# Tuning a minibinder against the acetolactate synthase small subunit

The target is the small, regulatory subunit of bacterial acetolactate synthase, an enzyme of branched-chain amino acid synthesis.

Target sequence: MFKIIIATVSNTPGVLNQVSSLLRRRNFNICSLTVAPMIDKNFSKMIINLEEGVDATQVSKHLHKLINVLKVSIYNGDSTDIILHESLFLKVNATRASRAEVLQFGAVYNATIVNLNNKDITFQYSAHPDKIQEFIEIMTTFGIKDVVQSGITAIGK

Its site combined a helix, an exposed strand edge and a stretch near the C-terminus. A 68-residue minibinder met these with its first helix and a small sheet.

Starting binder: SREQRRRAMRTLFDFLIAAASYYENIGAEIVSVKAAKDPKGNIRVALVVKDPDGSEYVEAFVLVPRQN

Backbone model:
């Protein structure tokens, strides 16, 4: 099960540099990082999706040492205390033989078709990260031409 | 491999450190960051940047980890 770090940081010059330098020095492997302003524009939320096997407690301890990091929370990817969301563009091979099945899986996941031609189908899909991974995996059997993932966003309940 | 993952992380974080410095030096502000590894091993980064005149724009990058 993957781990998510949600940090509240000050929107001061250099905070992105400080966090990036820390992650680099410690060689923490991540899948994604997002930073965006909060409603109070003096602060931002930083959401870090850690690779499996990374010690989230250690990441949290190091982040807490930074003066501009105000709060750090660790969640399992299946936690009921947060809402997780991710967006995806997925371009899938869709031959005459496979097109109907690709469309059926798209419909099952309630993905949106944003482009269709005689060679491939491009989906937009927004869901929980587990569903994003499932959708990618099931479509792999048809051949994936391109993937664009937004990184995980999260909000506490 | 472990070395490939280390190179990818080094590439990402070195880029973010350099980008933060670059935009600061021209008087701009990075408002938002989105960065993620793709299944091909590349890293996709989107920055929302605000110029001194208040204009916001998106800078998009694909980072390819270096090979020796």
């Amino acid at each position: 099960m993957f781990k998510i770090i949600i940090a509240t940081v000050s929107n001061t010059p250099g905070v992105l540099n400080q966090v990036s330098s820390l992650l680099r020095r410690r060689n923490f492997n991540i899948c994604s990082l997002t930073v965006a302003p909060m409603i109070d524009k003096n602060f931002s939320k930083m959401i870090i999706n850690l690779e499996e096997g990374v010690d989230a407690t250690q990441v949290s301890k190091h982040l807490h040492k930074l003066i501009n990091v105000l709060k750090v929370s660790i969640y399992n990817g299946d936690s009921t205390d947060i809402i997780l969301h991710e967006s995806l563009f997925l371009k899938v091979n869709a031959t005459r033989a496979s097109r109907a099945e690709v469309l059926q899986f798209g419909a099952v996941y309630n993905a949106t078709i944003v482009n269709l031609n005689n060679k491939d189908i491009t989906f937009q899909y927004s869901a929980h990260p587990d569903k994003i991974q499932e959708f990618i995996e099931i479509m792999t059997t048809f051949g994936i031409k391109d993937v664009v993932q937004s990184g995980i966003t999260a909000i506490g309940k | 491999s472990r070395e490939q993952r280390r190179r990818a992380m080094r590439t990402l974080f070195d880029f973010l450190i350099a980008a933060a410095s670059y935009y600061e030096n021209i008087g701009a502000e990075i408002v938002s960051v989105k960065a993620a590894k793709d299944p091909k091993g590349n890293i996709r980064v989107a920055l929302v940047v605000k110029d001194p005149d208040g204009s916001e724009y998106v800078e998009a990058f694909v980072l390819v980890p270096r090979q020796n």

Nothing here was measured; every structure and outcome is a prediction. Each mutant was built on and compared with the working design, the best so far. Substitutions always refer to the binder.

## Arg5→Val/Ile17→Ala

Arg5 formed a salt bridge with target Glu51, and Ile17 rested on target Ser20 and Ser21. Adding these substitutions was predicted to weaken binding. No reliable complex emerged, perhaps because a charge pair and some packing vanished together.

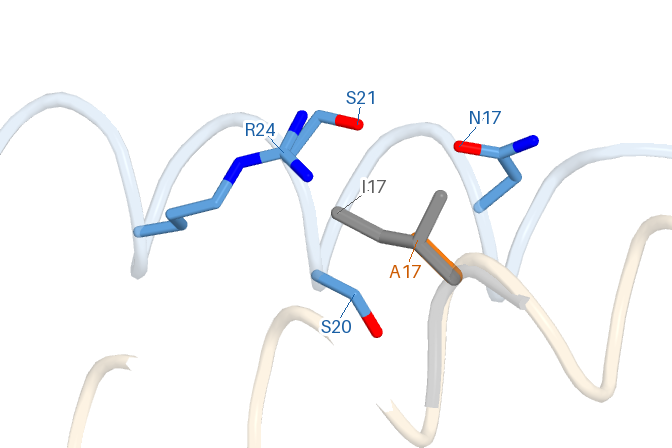
Ile17→Ala near target Ser20 and Ser21, with the old side chain gray, the new one orange and target residues blue. In every panel, a dashed line is a polar contact in that particular model; the text goes by what most predictions agree on, which may be fewer bonds.

## Arg10→Gln/Phe13→Ser

Arg10 lay against the like-charged target Arg24, while Phe13 nestled among target Ser20, Leu23, Arg24 and Ile30. With both changed, the modelled binder appeared to bind far less tightly. Its position was uncertain; serine probably could not fill the ring's space.

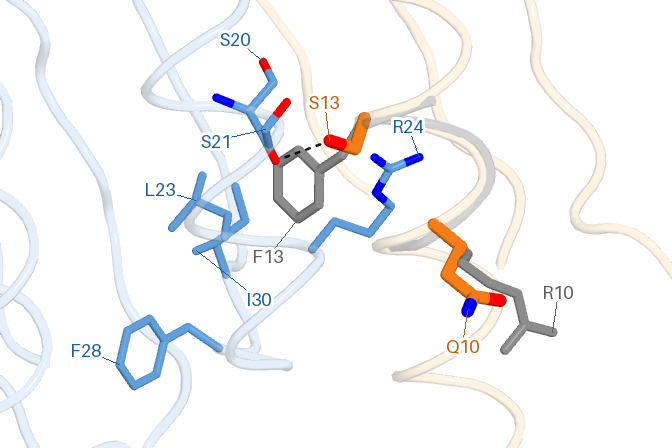
Phe13→Ser and Arg10→Gln near target Leu23, Arg24 and Ile30.

## Ala20→Ser/Asp38→Gln

Ala20 touched target Asn17, and Asp38 had no lasting partner. This mutant's predicted interaction was stronger than the working design's, and both substitutions were kept. Ser20 only grazed the target, but Gln38 hydrogen-bonded to the backbone of target Gln149, plausibly because its longer side chain offers a donor that aspartate lacks.

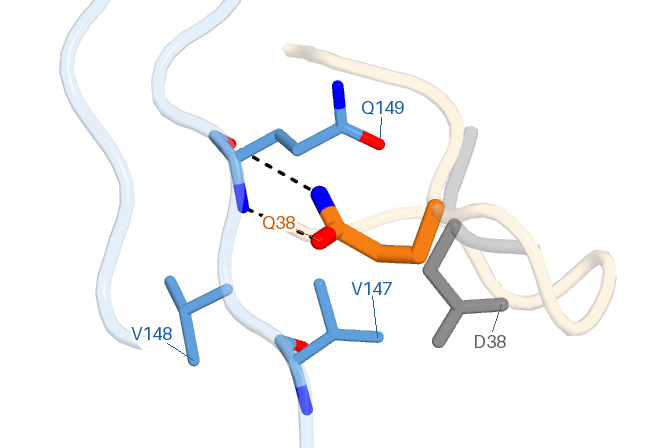
Asp38→Gln beside target Val147, Val148 and Gln149.

## Leu12→Met/Ala35→Ser/Lys37→Arg/Gln38→Asp

Leu12 touched target Ile30, Ala35 and Lys37 made backbone hydrogen bonds to target Leu33 and Cys31, and Lys37 also paired with target Glu51. Gln38 held its new bond. Changing all four was expected to make binding much weaker. The binder could not be placed reliably; losing the Gln38 donor may have contributed.

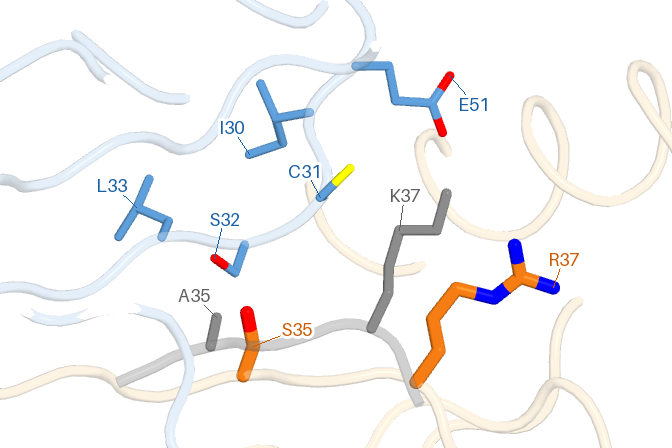
Ala35→Ser and Lys37→Arg along target Cys31, Leu33 and Glu51.

## Met9→Lys/Asp14→Lys/Ile17→Val/Lys37→Glu

Met9 covered target Asn29 and Ile30, and Ile17 the two target serines. Asp14 and Lys37 formed salt bridges with target Arg24 and Glu51. The mutant appeared, in the model, to bind far less tightly. No dependable arrangement was found, possibly because both attractions became repulsions.

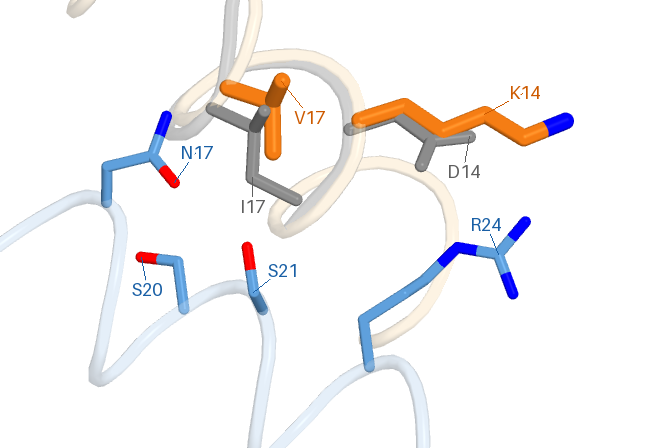
Ile17→Val and Asp14→Lys, overlaid on the earlier pose, near target Ser20, Ser21 and Arg24.

## Ser21→Asn/Lys37→Leu

Ser21 brushed target Asn17, while Lys37 bonded to target Cys31 and Glu51. Carrying these substitutions, the binder formed a stronger predicted interaction and became the working design. Asn21 hydrogen-bonded to target Asn17, and Leu37 kept the backbone bond while settling against target Cys31. These gains apparently outweighed the lost salt bridge.

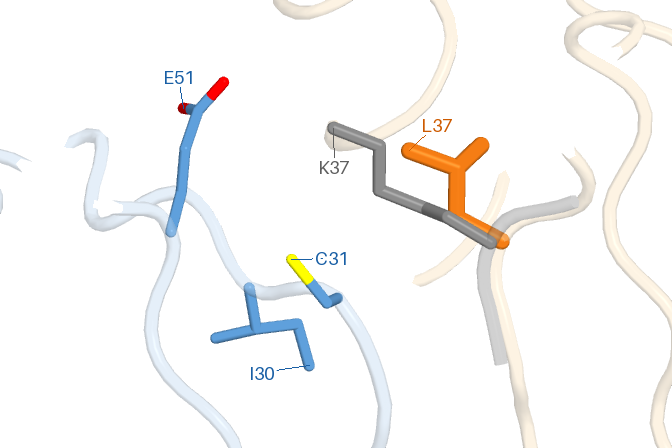
Lys37→Leu near target Ile30, Cys31 and Glu51.

## Asp14→Phe/Ile17→Met/Asn21→Leu/Ser32→Asp

Asp14, Ile17 and Asn21 lined the target helix from Arg24 to Asn17, and Ser32 touched target Ala36. Adding this set was predicted to weaken binding greatly. The docking was unresolved, but hydrophobic replacements could supply neither the Asp14 salt bridge nor the Asn21 hydrogen bond.

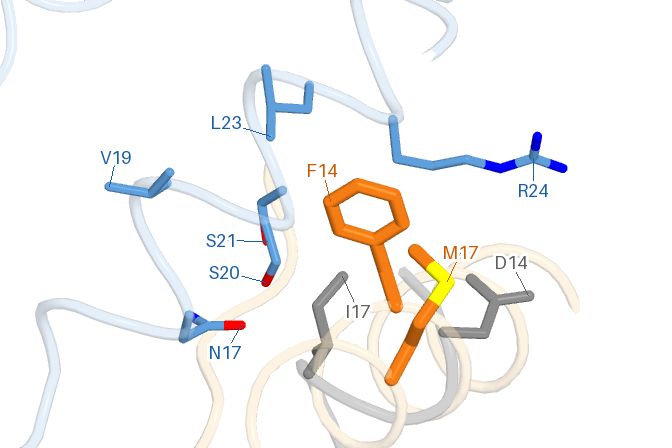
Asp14→Phe and Ile17→Met facing target Asn17, Ser20, Ser21 and Arg24.

## Phe13→Tyr/Asp14→Phe/Ile30→Leu/Ala36→Leu

Phe13 and Asp14 both met target Arg24. Binder Ile30 skimmed target Leu16, and Ala36 lay lightly between target Cys31 and Gly151. With these changes, computed binding was far looser. No trustworthy model formed; extra bulk or the missing salt bridge could have been responsible.

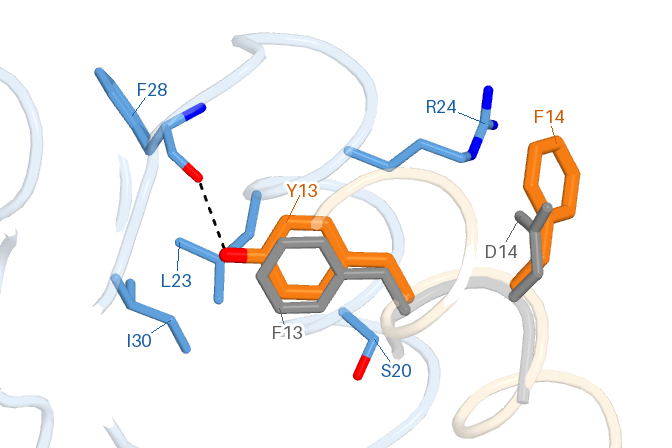
Phe13→Tyr and Asp14→Phe near target Leu23, Arg24 and Ile30.

## Phe13→Lys/Pro39→Ala

Phe13 occupied its patch around target Leu23, and Pro39 leaned on target Val147. The mutant's predicted interaction fell far below the working design's. Its placement was doubtful, and lysine likely suited neither a greasy patch nor the positive target Arg24.

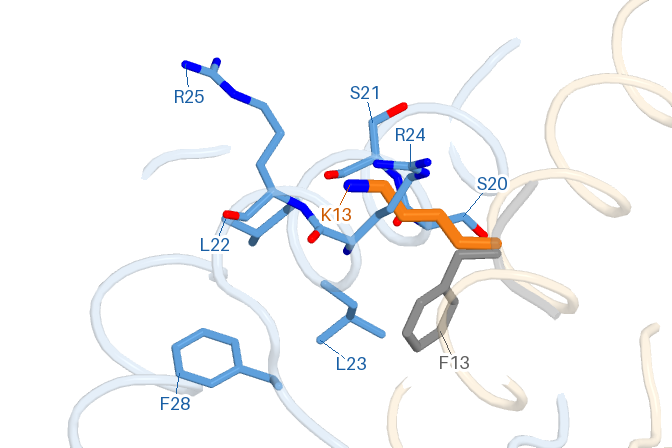
Phe13→Lys, overlaid on the earlier pose, near target Ser20, Leu23 and Arg24.

## Lys34→Asp/Lys50→Arg

Lys34 lay against target Thr34, whereas Lys50 had no regular contact. Adding this pair was expected to make binding much tighter, and both were carried forward. Asp34 retained that contact, reached target Ser150 and hydrogen-bonded to the backbone of target Gly151; binder Ala36 also gained target Ser150. Arg50 remained unengaged, so the short hydrogen-bond acceptor at 34 was the likelier cause.

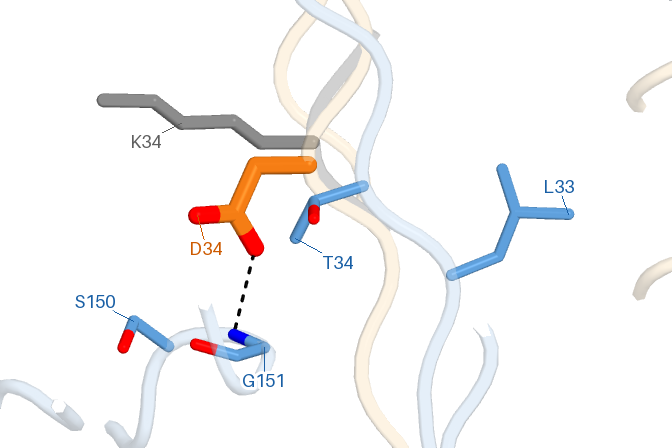
Lys34→Asp beside target Thr34, Ser150 and Gly151.

## Gln38→Glu/Pro39→Leu

Gln38 bonded to target Gln149, and Pro39 touched target Val147 and Gln149. With these substitutions, the modelled binder appeared to bind much less tightly. Glu38 merely brushed target Val147, Leu39 found no stable partner, and binder Val33 and Ala36 each lost a contact. Removing glutamine's donor may have loosened the whole segment.

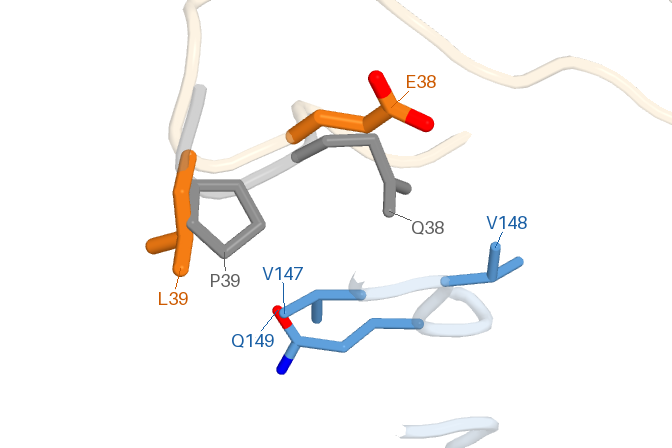
Gln38→Glu and Pro39→Leu near target Val147 and Gln149.

## Val33→Phe/Pro39→Trp

Val33 sat against target Leu16, Leu33 and Val35, and Pro39 against target Val147 and Gln149. Carrying two aromatics instead, the binder formed a far weaker predicted interaction. Yet Phe33 kept the same partners, and Trp39 reached target Ile136, Ile144 and Val147, with a backbone bond to target Gln149. Although binder Ile17 lost target Asn17, the contacts did not explain so large a drop.

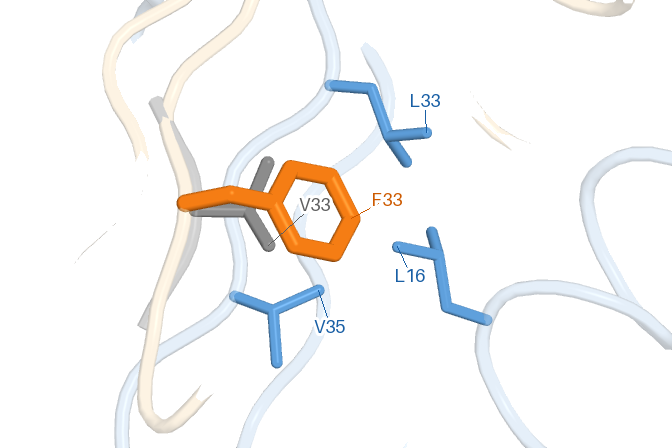
Val33→Phe among target Leu16, Leu33 and Val35.

## Phe13→Ile/Leu16→Phe/Glu24→Ala/Pro39→Lys

Phe13 and Pro39 held their usual patches. Binder Leu16 grazed target Leu16 and Ser20, and Glu24 grazed target Pro13 and Gly14. These substitutions were predicted to weaken binding sharply. No convincing complex resulted; perhaps even hydrophobic isoleucine could not replace a flat ring.

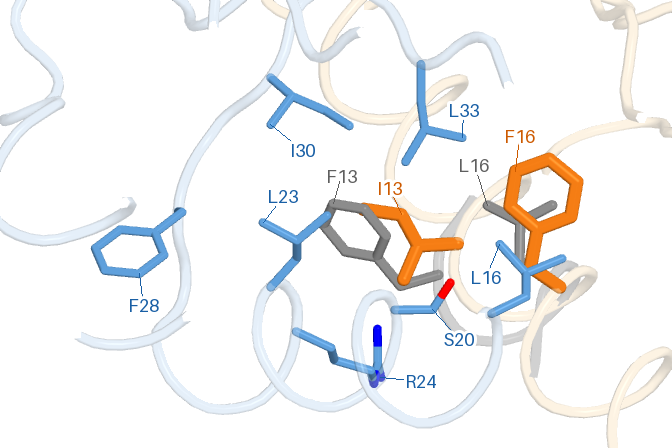
Phe13→Ile and Leu16→Phe near target Leu16, Leu23 and Ile30.

## Gln38→Tyr/Pro39→Phe

Gln38 and Pro39 both engaged target Gln149. With rings at both positions, the modelled binder appeared to bind less tightly. Tyr38 lay on target Val148 and Gln149, and Phe39 on target Ile144 and Val147. This packing apparently failed to repay the loss of the Gln38 hydrogen bond and of Ala36's contact with target Ser150.

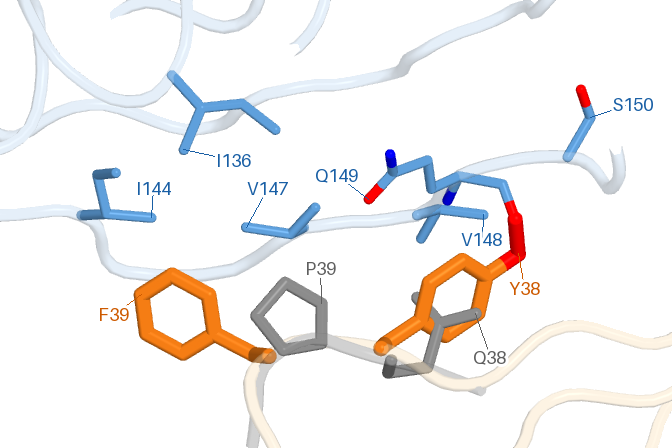
Gln38→Tyr and Pro39→Phe near target Ile144, Val147, Val148 and Gln149.

## Arg10→Ile/Pro39→Leu/Val62→Leu/Arg66→Pro

Arg10 crowded target Arg24, Pro39 touched target Val147 and Gln149, and Val62 and Arg66 made no persistent contacts. The mutant's predicted interaction was stronger than the working design's, and all four were kept. Ile10 contacted target Arg24 without repulsion. Leu39 reached target Ile136 and Val147, and its backbone, with the NH that proline lacks, bonded to target Gln149. Leucine had found no hold beside Glu38, suggesting that it depended on Gln38.

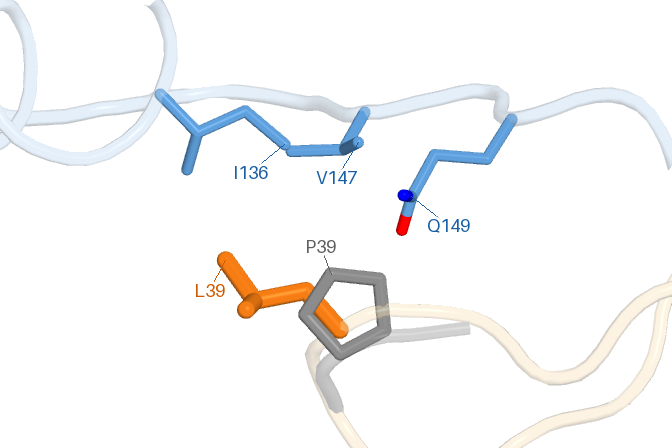
Pro39→Leu beside target Ile136, Val147 and Gln149.

## Leu16→Arg/Arg44→Phe

Binder Leu16 lightly touched target Leu16 and Ser20, and Arg44 rested on target Val148. Adding this pair was expected to make binding far weaker. The binding mode was unclear; a charge introduced at the hydrophobic helix face was one possible cause.

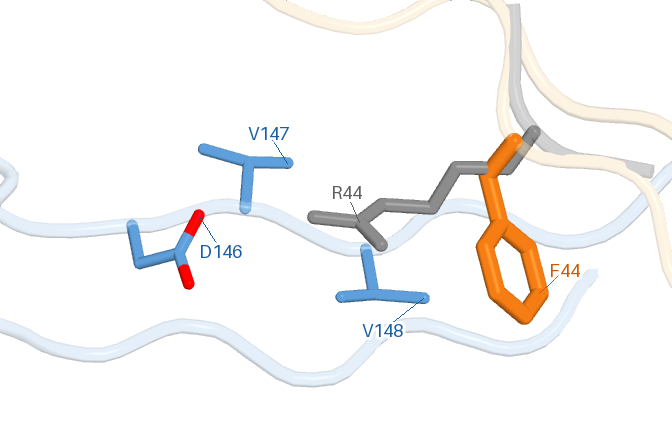
Arg44→Phe, overlaid on the earlier pose, near target Asp146, Val147 and Val148.

## The final design

The best design was the Arg10→Ile/Pro39→Leu/Val62→Leu/Arg66→Pro mutant, which also inherited Ser20, Asn21, Asp34, Leu37, Gln38 and Arg50. It was predicted to bind far better than the start, with a confidently modelled interface.

Final binder: SREQRRRAMITLFDFLIAASNYYENIGAEIVSVDAALQLKGNIRVALVVRDPDGSEYVEAFLLVPPQN

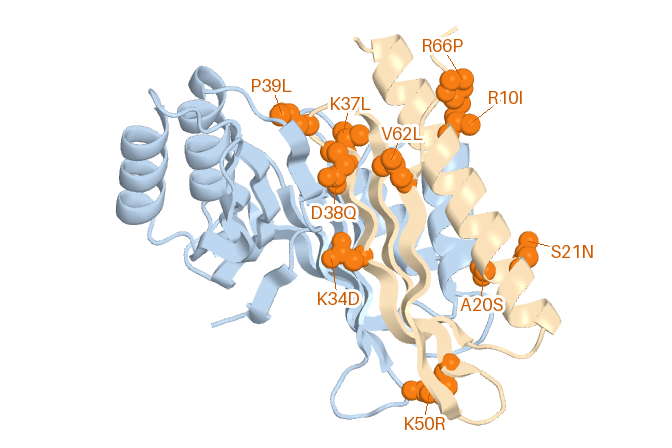
The final complex, with the target pale blue, the binder pale orange and side chains differing from the start as orange spheres.

## What this target wants

Since substitutions always came in groups, single-position preferences remain inferences. On the binder helix, the predictions favored Phe13 against target Leu23 and Ile30, Ile17 over the target serines, and Asn21 to bond with target Asn17. Target Arg24 was best met by acidic Asp14 and an uncharged residue at 10.

Along the strand, they favored backbone pairing through positions 33, 35 and 37, with compact Val33 and hydrophobic Leu37. Toward the target's C-terminus, they favored an acceptor at 34 for the Gly151 backbone, a donor at 38 for the Gln149 backbone, and leucine beside it at 39.

They argued against replacing Phe13, Asp14 or Ile17, putting an acid at 38, or crowding positions 33, 38 and 39 with aromatic rings.